# Tuning a minibinder against a TlpA family reductase

A binder to this TlpA family protein disulfide reductase, from an Acidobacteriota bacterium, faces mixed chemistry. Greasy side chains favor burial, while the charges and backbone groups among them need polar partners if they are to give up water.

Target sequence: MAHPSRILGRWLLAAALGLVLASPAGAGTQVGQPAEGFTLTSVEGGQSVRLADLKGKPTLVVFWATWCPPCRKEIPDLKALHREFGPKGLNLLAVAVAFRESKEDVVRFKKDYELPYPVLWDEENRVSEVYGVAGIPTVILVDPEGVIRYRQHYLDESLRTLLQTYLPKG

Starting binder, 85 residues: MISLEEFVDEVLRRVAELDDDDDIERIYEEEDDDEDEVYKGKFYLPKRGLYFLLEIEKDDGKLYGYAFIYDEDGDDLFVIPLKRN

Modelled complex:
Amino acid sequence: MAHPSRILGRWLLAAALGLVLASPAGAGTQVGQPAEGFTLTSVEGGQSVRLADLKGKPTLVVFWATWCPPCRKEIPDLKALHREFGPKGLNLLAVAVAFRESKEDVVRFKKDYELPYPVLWDEENRVSEVYGVAGIPTVILVDPEGVIRYRQHYLDESLRTLLQTYLPKG
Amino acid sequence: MISLEEFVDEVLRRVAELDDDDDIERIYEEEDDDEDEVYKGKFYLPKRGLYFLLEIEKDDGKLYGYAFIYDEDGDDLFVIPLKRN
Repeated sequence: MAHPSRILGRWLLAAALGLVLASPAGAGTQVGQPAEGFTLTSVEGGQSVRLADLKGKPTLVVFWATWCPPCRKEIPDLKALHREFGPKGLNLLAVAVAFRESKEDVVRFKKDYELPYPVLWDEENRVSEVYGVAGIPTVILVDPEGVIRYRQHYLDESLRTLLQTYLPKG
Repeated sequence: MISLEEFVDEVLRRVAELDDDDDIERIYEEEDDDEDEVYKGKFYLPKRGLYFLLEIEKDDGKLYGYAFIYDEDGDDLFVIPLKRN
């Protein structure tokens, strides 16, 4: 588990460097606030996902990139969450950022790494900008009512505990 | 618009401002001054217990970079993509 002082240090450093490049986080990005709506298309094309349509069940939104080492380290854990909680109603959306990779690169990666969950393309980084995503991975849990209950750069036991409160025990 | 060196200095200046002192430890710096212009630097923030590896390059007249953030155990924590026109 992450040490409290390390968590604070991570947050402050990301904020500092974000002032060079990123817009301030929008109102819908804070824990306790309604999530900002979005509609994104899968990297394969054809399928659109609108966040508002997923209300009634929890949605895990993960901002990532194929070249991102800590994002790649999370993949086994994301597959495990999808496998365990997907059948119980969890929506897992992996939102690929449009930075130093193409949509086609992400499609190839999804196939090669056998990612079982939807992978969406953040065209022009519009959604990551609205959500104030400066560092990746960024992991956000939206509860069944559309409220943000978790936002971190990692997956931990508190996320698993939250998922268990929203989903049937198995 | 700005040079690679100016962008590196801007990033380091902002980190120093947030750390509120001059405790940033420079572990390694390398600048490849051939046609591609690439900078790599590794730094330690003792008050935060964090390392960061700064990689910046000039590509097609634009500056791109990454700040890779590690803890003291060497675990990757997150990456901040950097872009400057």

Every structure and binding change here is computed by a predictive model, not measured. Each mutant is built from the best design so far, the incumbent, and compared with it. Substituted residues always belong to the binder.

## Glu10Leu, Tyr64Gln, Ile69Met, Lys83Arg

The first mutant has leucine in place of Glu10, glutamine for Tyr64, methionine for Ile69 and arginine for Lys83. Tyr64 rests on target Phe99 and Arg100, and Ile69 on target Leu13; the other two only graze the target.

The predicted verdict is weaker binding, so the starting design stays. Gln64 keeps its partners and Arg83 meets target Phe99, but Met69 loses contact, the pose shifts, and binder Asp59 loses its salt bridge to target Arg100. Any of these losses may contribute.

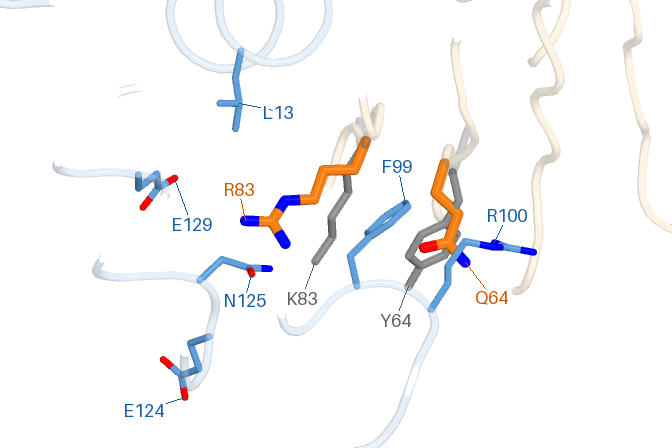
Lys83Arg and Tyr64Gln near target Phe99 and Arg100, with the old binder laid onto the new pose, old side chains gray, new ones orange and target residues blue. Each close-up shows one of several predicted models, with close polar atoms joined by dashes; the description keeps to bonds found in a majority of the models.

## Glu5Asp

This mutant has aspartate in place of Glu5, a first-helix residue with no steady target contact.

For this binder, the substitution is predicted to be neutral and is not kept. Asp5 also stays clear of the target and preserves the charge.

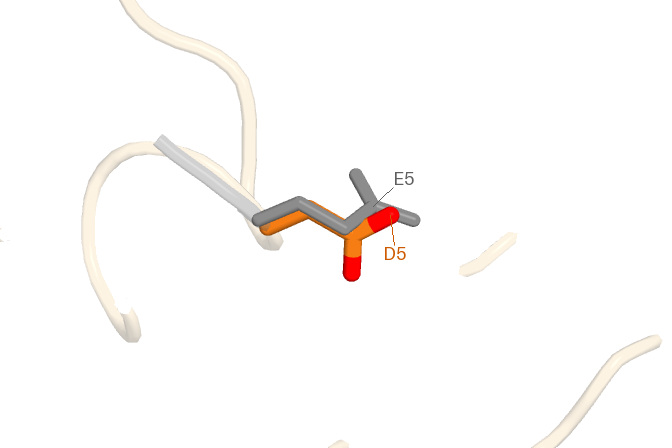
Glu5Asp, with no target residue close enough to draw.

## Ile24Val, Glu31Tyr, Pro81Ile

Valine stands in place of Ile24, tyrosine replaces Glu31 and isoleucine replaces Pro81. Only Pro81, in the fifth strand, touches the target, at Phe99.

Were the binder to take these on, binding would be expected to improve, and the mutant becomes the incumbent. Ile81 retains the Phe99 contact and forms a backbone hydrogen bond with target Ala134. Proline lacks a backbone NH, so removing it plausibly helps the strand pair with the target, though the substitutions are not tested separately. The pose shifts, and binder Arg14 gains hydrogen bonds while Glu57 and Asp59 lose their salt bridges.

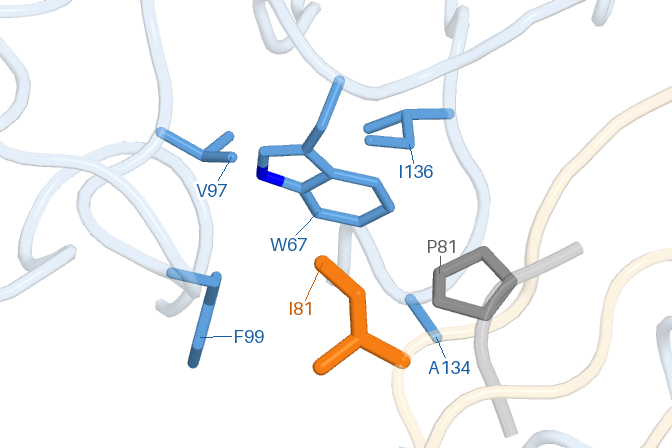
Pro81Ile beside target Trp67, Phe99, Ala134 and Ile136.

## Leu50Trp, Glu55Asp, Tyr66Ala, Ile69Leu

Next come tryptophan in place of Leu50, aspartate for Glu55, alanine for Tyr66 and leucine for Ile69. Leu50 and Ile69 touch the target's leucine-rich N-terminal stretch, Glu55 pairs with target Arg100, and Tyr66 lies against target Trp67 and Arg100.

Relative to the incumbent, this is an equivalent binder in the model, and it is set aside. Positions 50, 66 and 69 lose most or all contact as the pose shifts. Asp55 and binder Glu57 both pair with target Arg100, which may compensate.

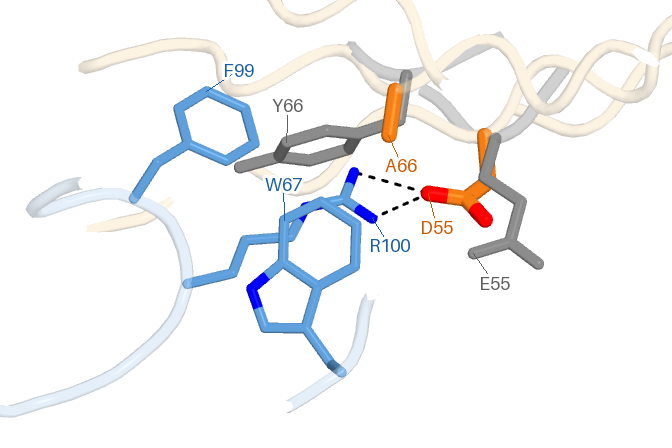
Tyr66Ala and Glu55Asp near target Trp67, Phe99 and Arg100.

## Tyr66Arg

Here arginine stands in place of Tyr66, the fourth-strand residue against target Trp67 and Arg100.

The substitution appears beneficial to predicted binding and is carried forward. Arg66 keeps both partners and adds target Phe99. Its like charge sits close to Arg100, but binder Glu57 and Asp59 now form salt bridges to that residue, replacing the one from Glu55. Arginine's long, flat-tipped side chain may suit the aromatic rings while these acids offset the repulsion.

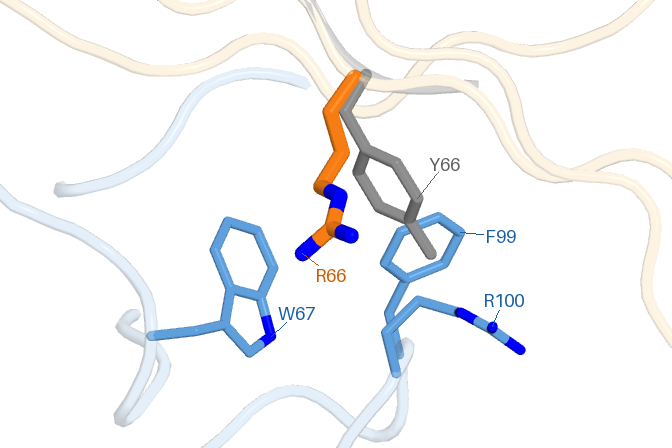
Tyr66Arg with target Trp67, Phe99 and Arg100.

## Arg48Val, Asp76Ile, Val79Tyr

This mutant has valine in place of Arg48, isoleucine for Asp76 and tyrosine for Val79. Arg48 touches target Leu13, and Asp76 meets target Pro69, Pro70 and Lys73. Val79 nestles against target Trp67 and Pro70, its backbone hydrogen-bonded to target Ile136.

The computed verdict is much weaker binding, and the incumbent stands. The model cannot place the mutant reliably, so there are no new contacts to interpret. Tyrosine might be too bulky for the valine's site, but that is conjecture.

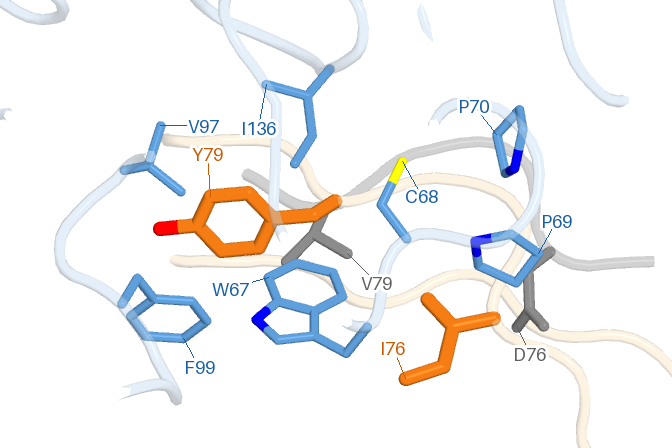
Val79Tyr and Asp76Ile near target Trp67, Pro69, Pro70 and Ile136.

## Arg14Leu, Asp59Phe, Gly65Tyr, Arg66His

Leucine goes in place of Arg14, phenylalanine replaces Asp59, tyrosine Gly65 and histidine Arg66. Arg14 hydrogen-bonds to the target backbone at Leu21 and Ser23. The others surround target Phe99 and Arg100, with Arg66 also reaching target Trp67.

For this binder, the set is predicted to hinder binding severely and is dropped. In a shifted pose, Leu14 loses the hydrogen bonds, Phe59 touches target Arg100 without a salt bridge, and His66 misses target Trp67. The added hydrophobic bulk seems a poor exchange for polar pairing.

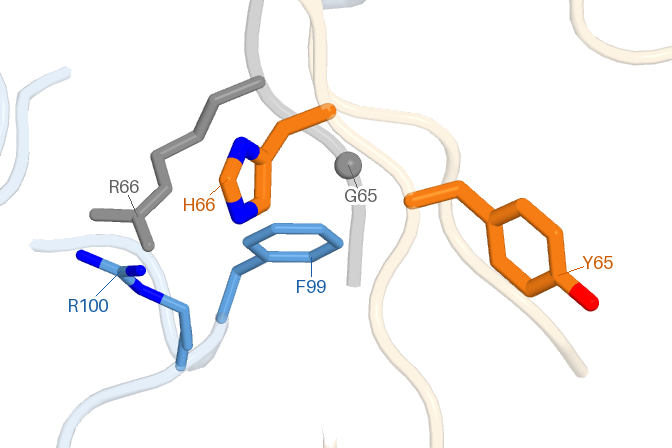
Arg66His and Gly65Tyr near target Phe99 and Arg100, with the old binder laid onto the new pose.

## Leu18Met, Phe68Gln, Leu77Val

The substitutions are methionine in place of Leu18, glutamine for Phe68 and valine for Leu77. Both leucines touch the target's N-terminal stretch, while Phe68 covers target Trp67 and Pro69.

Adopting them would bring a large predicted loss of binding, so the incumbent remains. Met18 and Val77 stay on that stretch, but Gln68 loses target Trp67 and binder Arg14 loses its hydrogen bonds. A polar amide is probably a poor stand-in for a ring here, although it cannot be blamed alone.

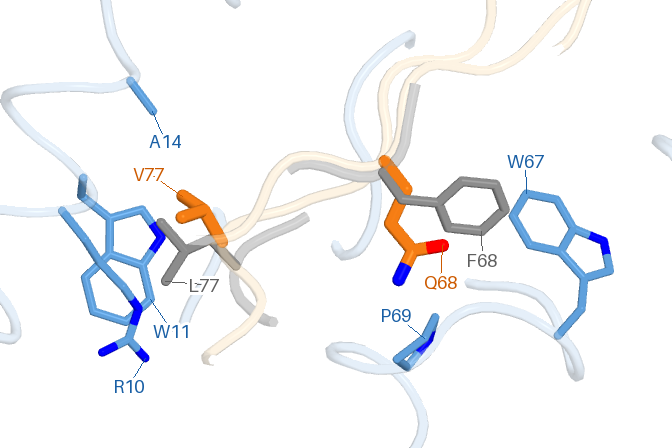
Leu77Val and Phe68Gln with target Arg10, Trp11, Trp67 and Pro69.

## Leu18Phe, Tyr64Trp, Phe78Tyr, Ile80Lys

This mutant has phenylalanine in place of Leu18, tryptophan for Tyr64, tyrosine for Phe78 and lysine for Ile80. Tyr64 lies on target Phe99 and Arg100. The rest touch the N-terminal stretch, and Phe78 also meets target His153.

Relative to the incumbent, it is modelled as a far poorer binder and is discarded. Trp64 loses target Arg100, and Tyr78 loses target Trp11. Lys80 puts a charge among target Leu21, Ala22 and Ala134, where shedding water may be costly.

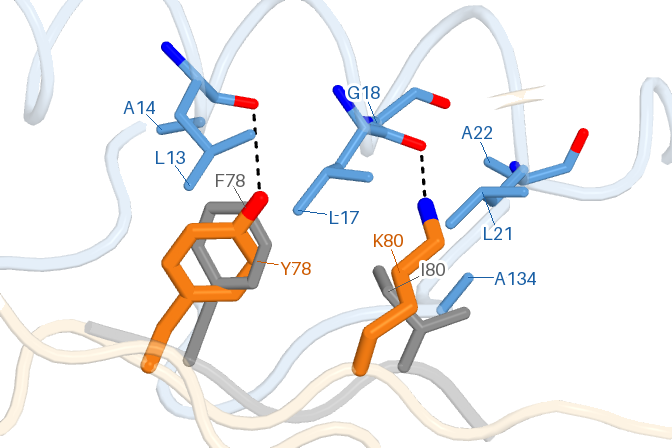
Phe78Tyr and Ile80Lys near target Ala14, Leu21, Ala22 and Ala134.

## Arg14Val

Valine stands in place of Arg14, which lies along target Val20, Leu21 and Ser23 and hydrogen-bonds to the backbone there.

The substitution appears detrimental to predicted binding and is not kept. Val14 touches only target Val20. This lone change suggests that arginine's reach and hydrogen-bond donors matter.

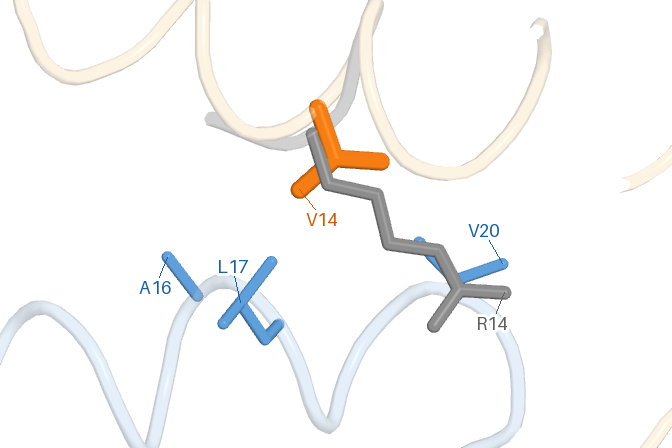
Arg14Val near target Ala16, Leu17 and Val20, with the old binder laid onto the new pose.

## Leu12Val, Leu18Glu, Arg26Leu, Ile80Val

Here valine is in place of Leu12, glutamate replaces Leu18, leucine Arg26 and valine Ile80. Leu12 and Arg26 make no steady contact. Leu18 touches target Ala16, Leu17 and Val20, and Ile80 touches target Gly18, Leu21 and Ala22.

The predicted verdict is improved binding, making this the incumbent. The pose shifts: Glu18 hydrogen-bonds to target His153, while Val80 and binder Arg14 settle against target Ala134. Trading greasy N-terminal contacts for a directional bond may define the pose better, though no single substitution can take the credit.

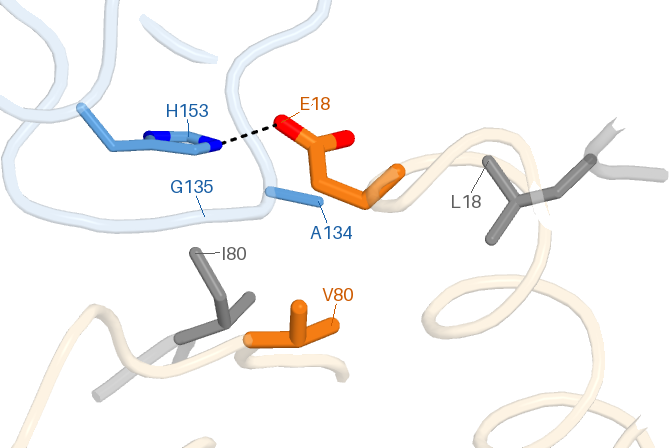
Leu18Glu and Ile80Val with target Ala134, Gly135 and His153, the old binder laid onto the new pose.

## Glu18Gly, Phe68Leu, Leu77Ala, Lys83Ile

Glycine goes in place of Glu18, leucine replaces Phe68, alanine Leu77 and isoleucine Lys83. Glu18 bonds to target His153 and Phe68 covers target Trp67 and Pro69; the others only brush the target.

For this binder, the combination is expected to hinder binding greatly and is dropped. No trustworthy pose emerges. Removing the carboxylate and the aromatic ring could both matter, and glycine may also loosen the helix.

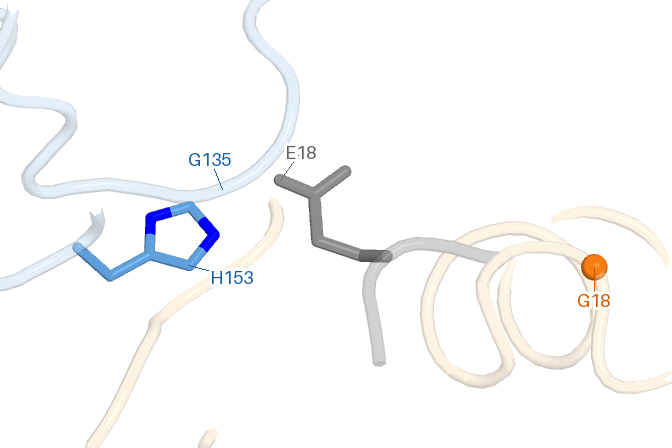
Glu18Gly near target Gly135 and His153, with the mutant laid onto the earlier design's pose.

## Arg14Ser, Leu77Tyr, Phe78Tyr

This mutant has serine in place of Arg14 and tyrosine in place of both Leu77 and Phe78. Arg14 now hydrogen-bonds to the backbone of target Gly132, Leu77 makes only glancing contact, and Phe78 rests on target His153.

Were the binder to accept these, predicted binding would fall sharply, so the incumbent stays. The pose is different, with Ser14 on target Val20 and Tyr78 hydrogen-bonded to the backbone of target Arg10 and Ala14. These bonds apparently fail to make up for the lost arrangement.

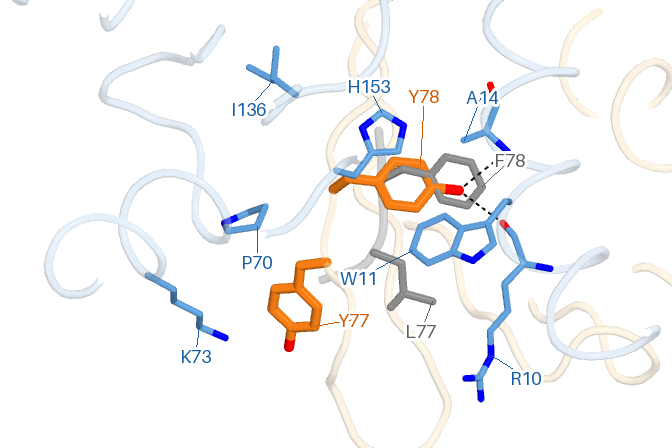
Phe78Tyr and Leu77Tyr near target Arg10, Ala14, Pro70 and His153, with the old binder laid onto the new pose.

## Glu5Asp in the current incumbent

Aspartate again stands in place of Glu5, which still has no steady target contact.

The mutant is modelled as equivalent to the incumbent and is set aside. Asp5 likewise stays out of the interface.

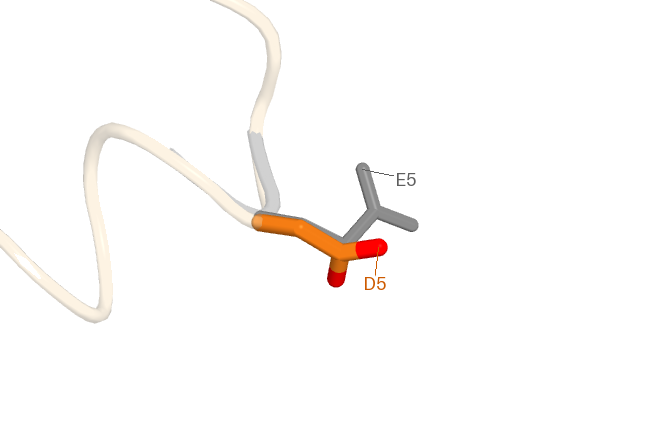
Glu5Asp, with the old binder laid onto the new pose and no target residue near enough to draw.

## Val8Ile, Ala16Met, Asp20Asn

Isoleucine goes in place of Val8, methionine replaces Ala16 and asparagine Asp20. None of the old residues steadily touches the target.

The set appears inconsequential for predicted binding and is not kept. The pose shifts, but the new residues also make no lasting contact.

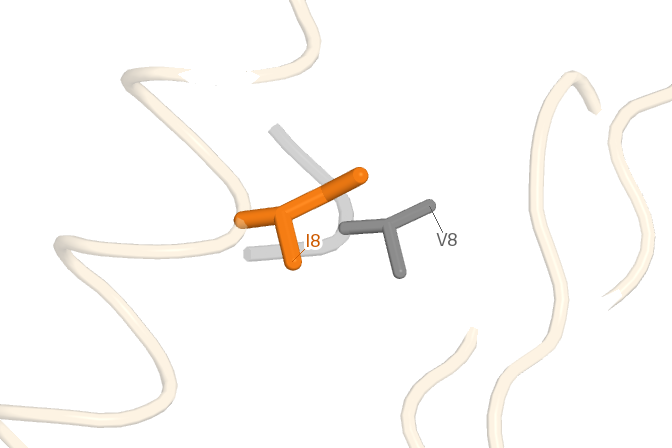
Val8Ile, with no target residue close enough to draw.

## What this target wants

The best design carries Val12, Glu18, Val24, Leu26, Tyr31, Arg66, Val80 and Ile81. It is predicted to bind far better than the start, with a confidently modelled interface.

Final sequence: MISLEEFVDEVVRRVAEEDDDDDVELIYEEYDDDEDEVYKGKFYLPKRGLYFLLEIEKDDGKLYGRAFIYDEDGDDLFVVILKRN

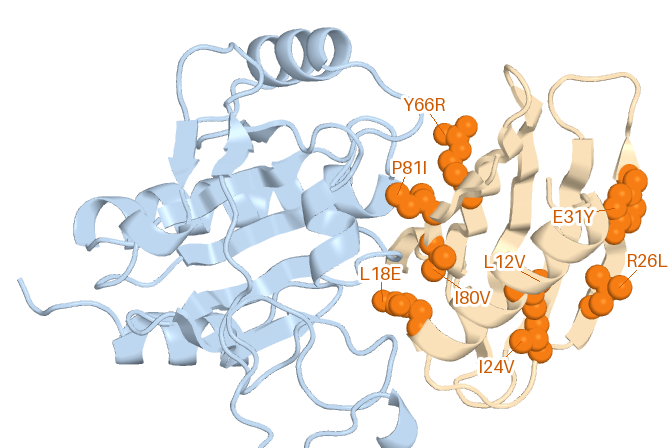
The final complex, with the target pale blue, the binder pale orange and side chains that differ from the start as orange spheres.

The predictions favor a binder strand whose backbone pairs with target Ile136 and Ala134, using nonpolar Val79, Val80 and Ile81 rather than proline at 81. Binder Tyr64, Arg66 and Phe68 cover the patch formed by target Trp67, Pro69 and Phe99, while Asp76 rests on target Pro69 and Pro70. The acids Glu57 and Asp59 answer target Arg100. Binder Arg14 offers a long donor to the backbone of target Gly132, and Glu18 and Phe78 meet target His153.

The predictions argue against shortening Arg14 and, less directly, against removing the ring at 68 or placing tyrosine at 78 or 79 or lysine at 80. Only the arginines at 14 and 66 are supported by single substitutions; the other preferences are inferred from contacts and grouped changes. Conservative substitutions away from the interface offer little predicted gain.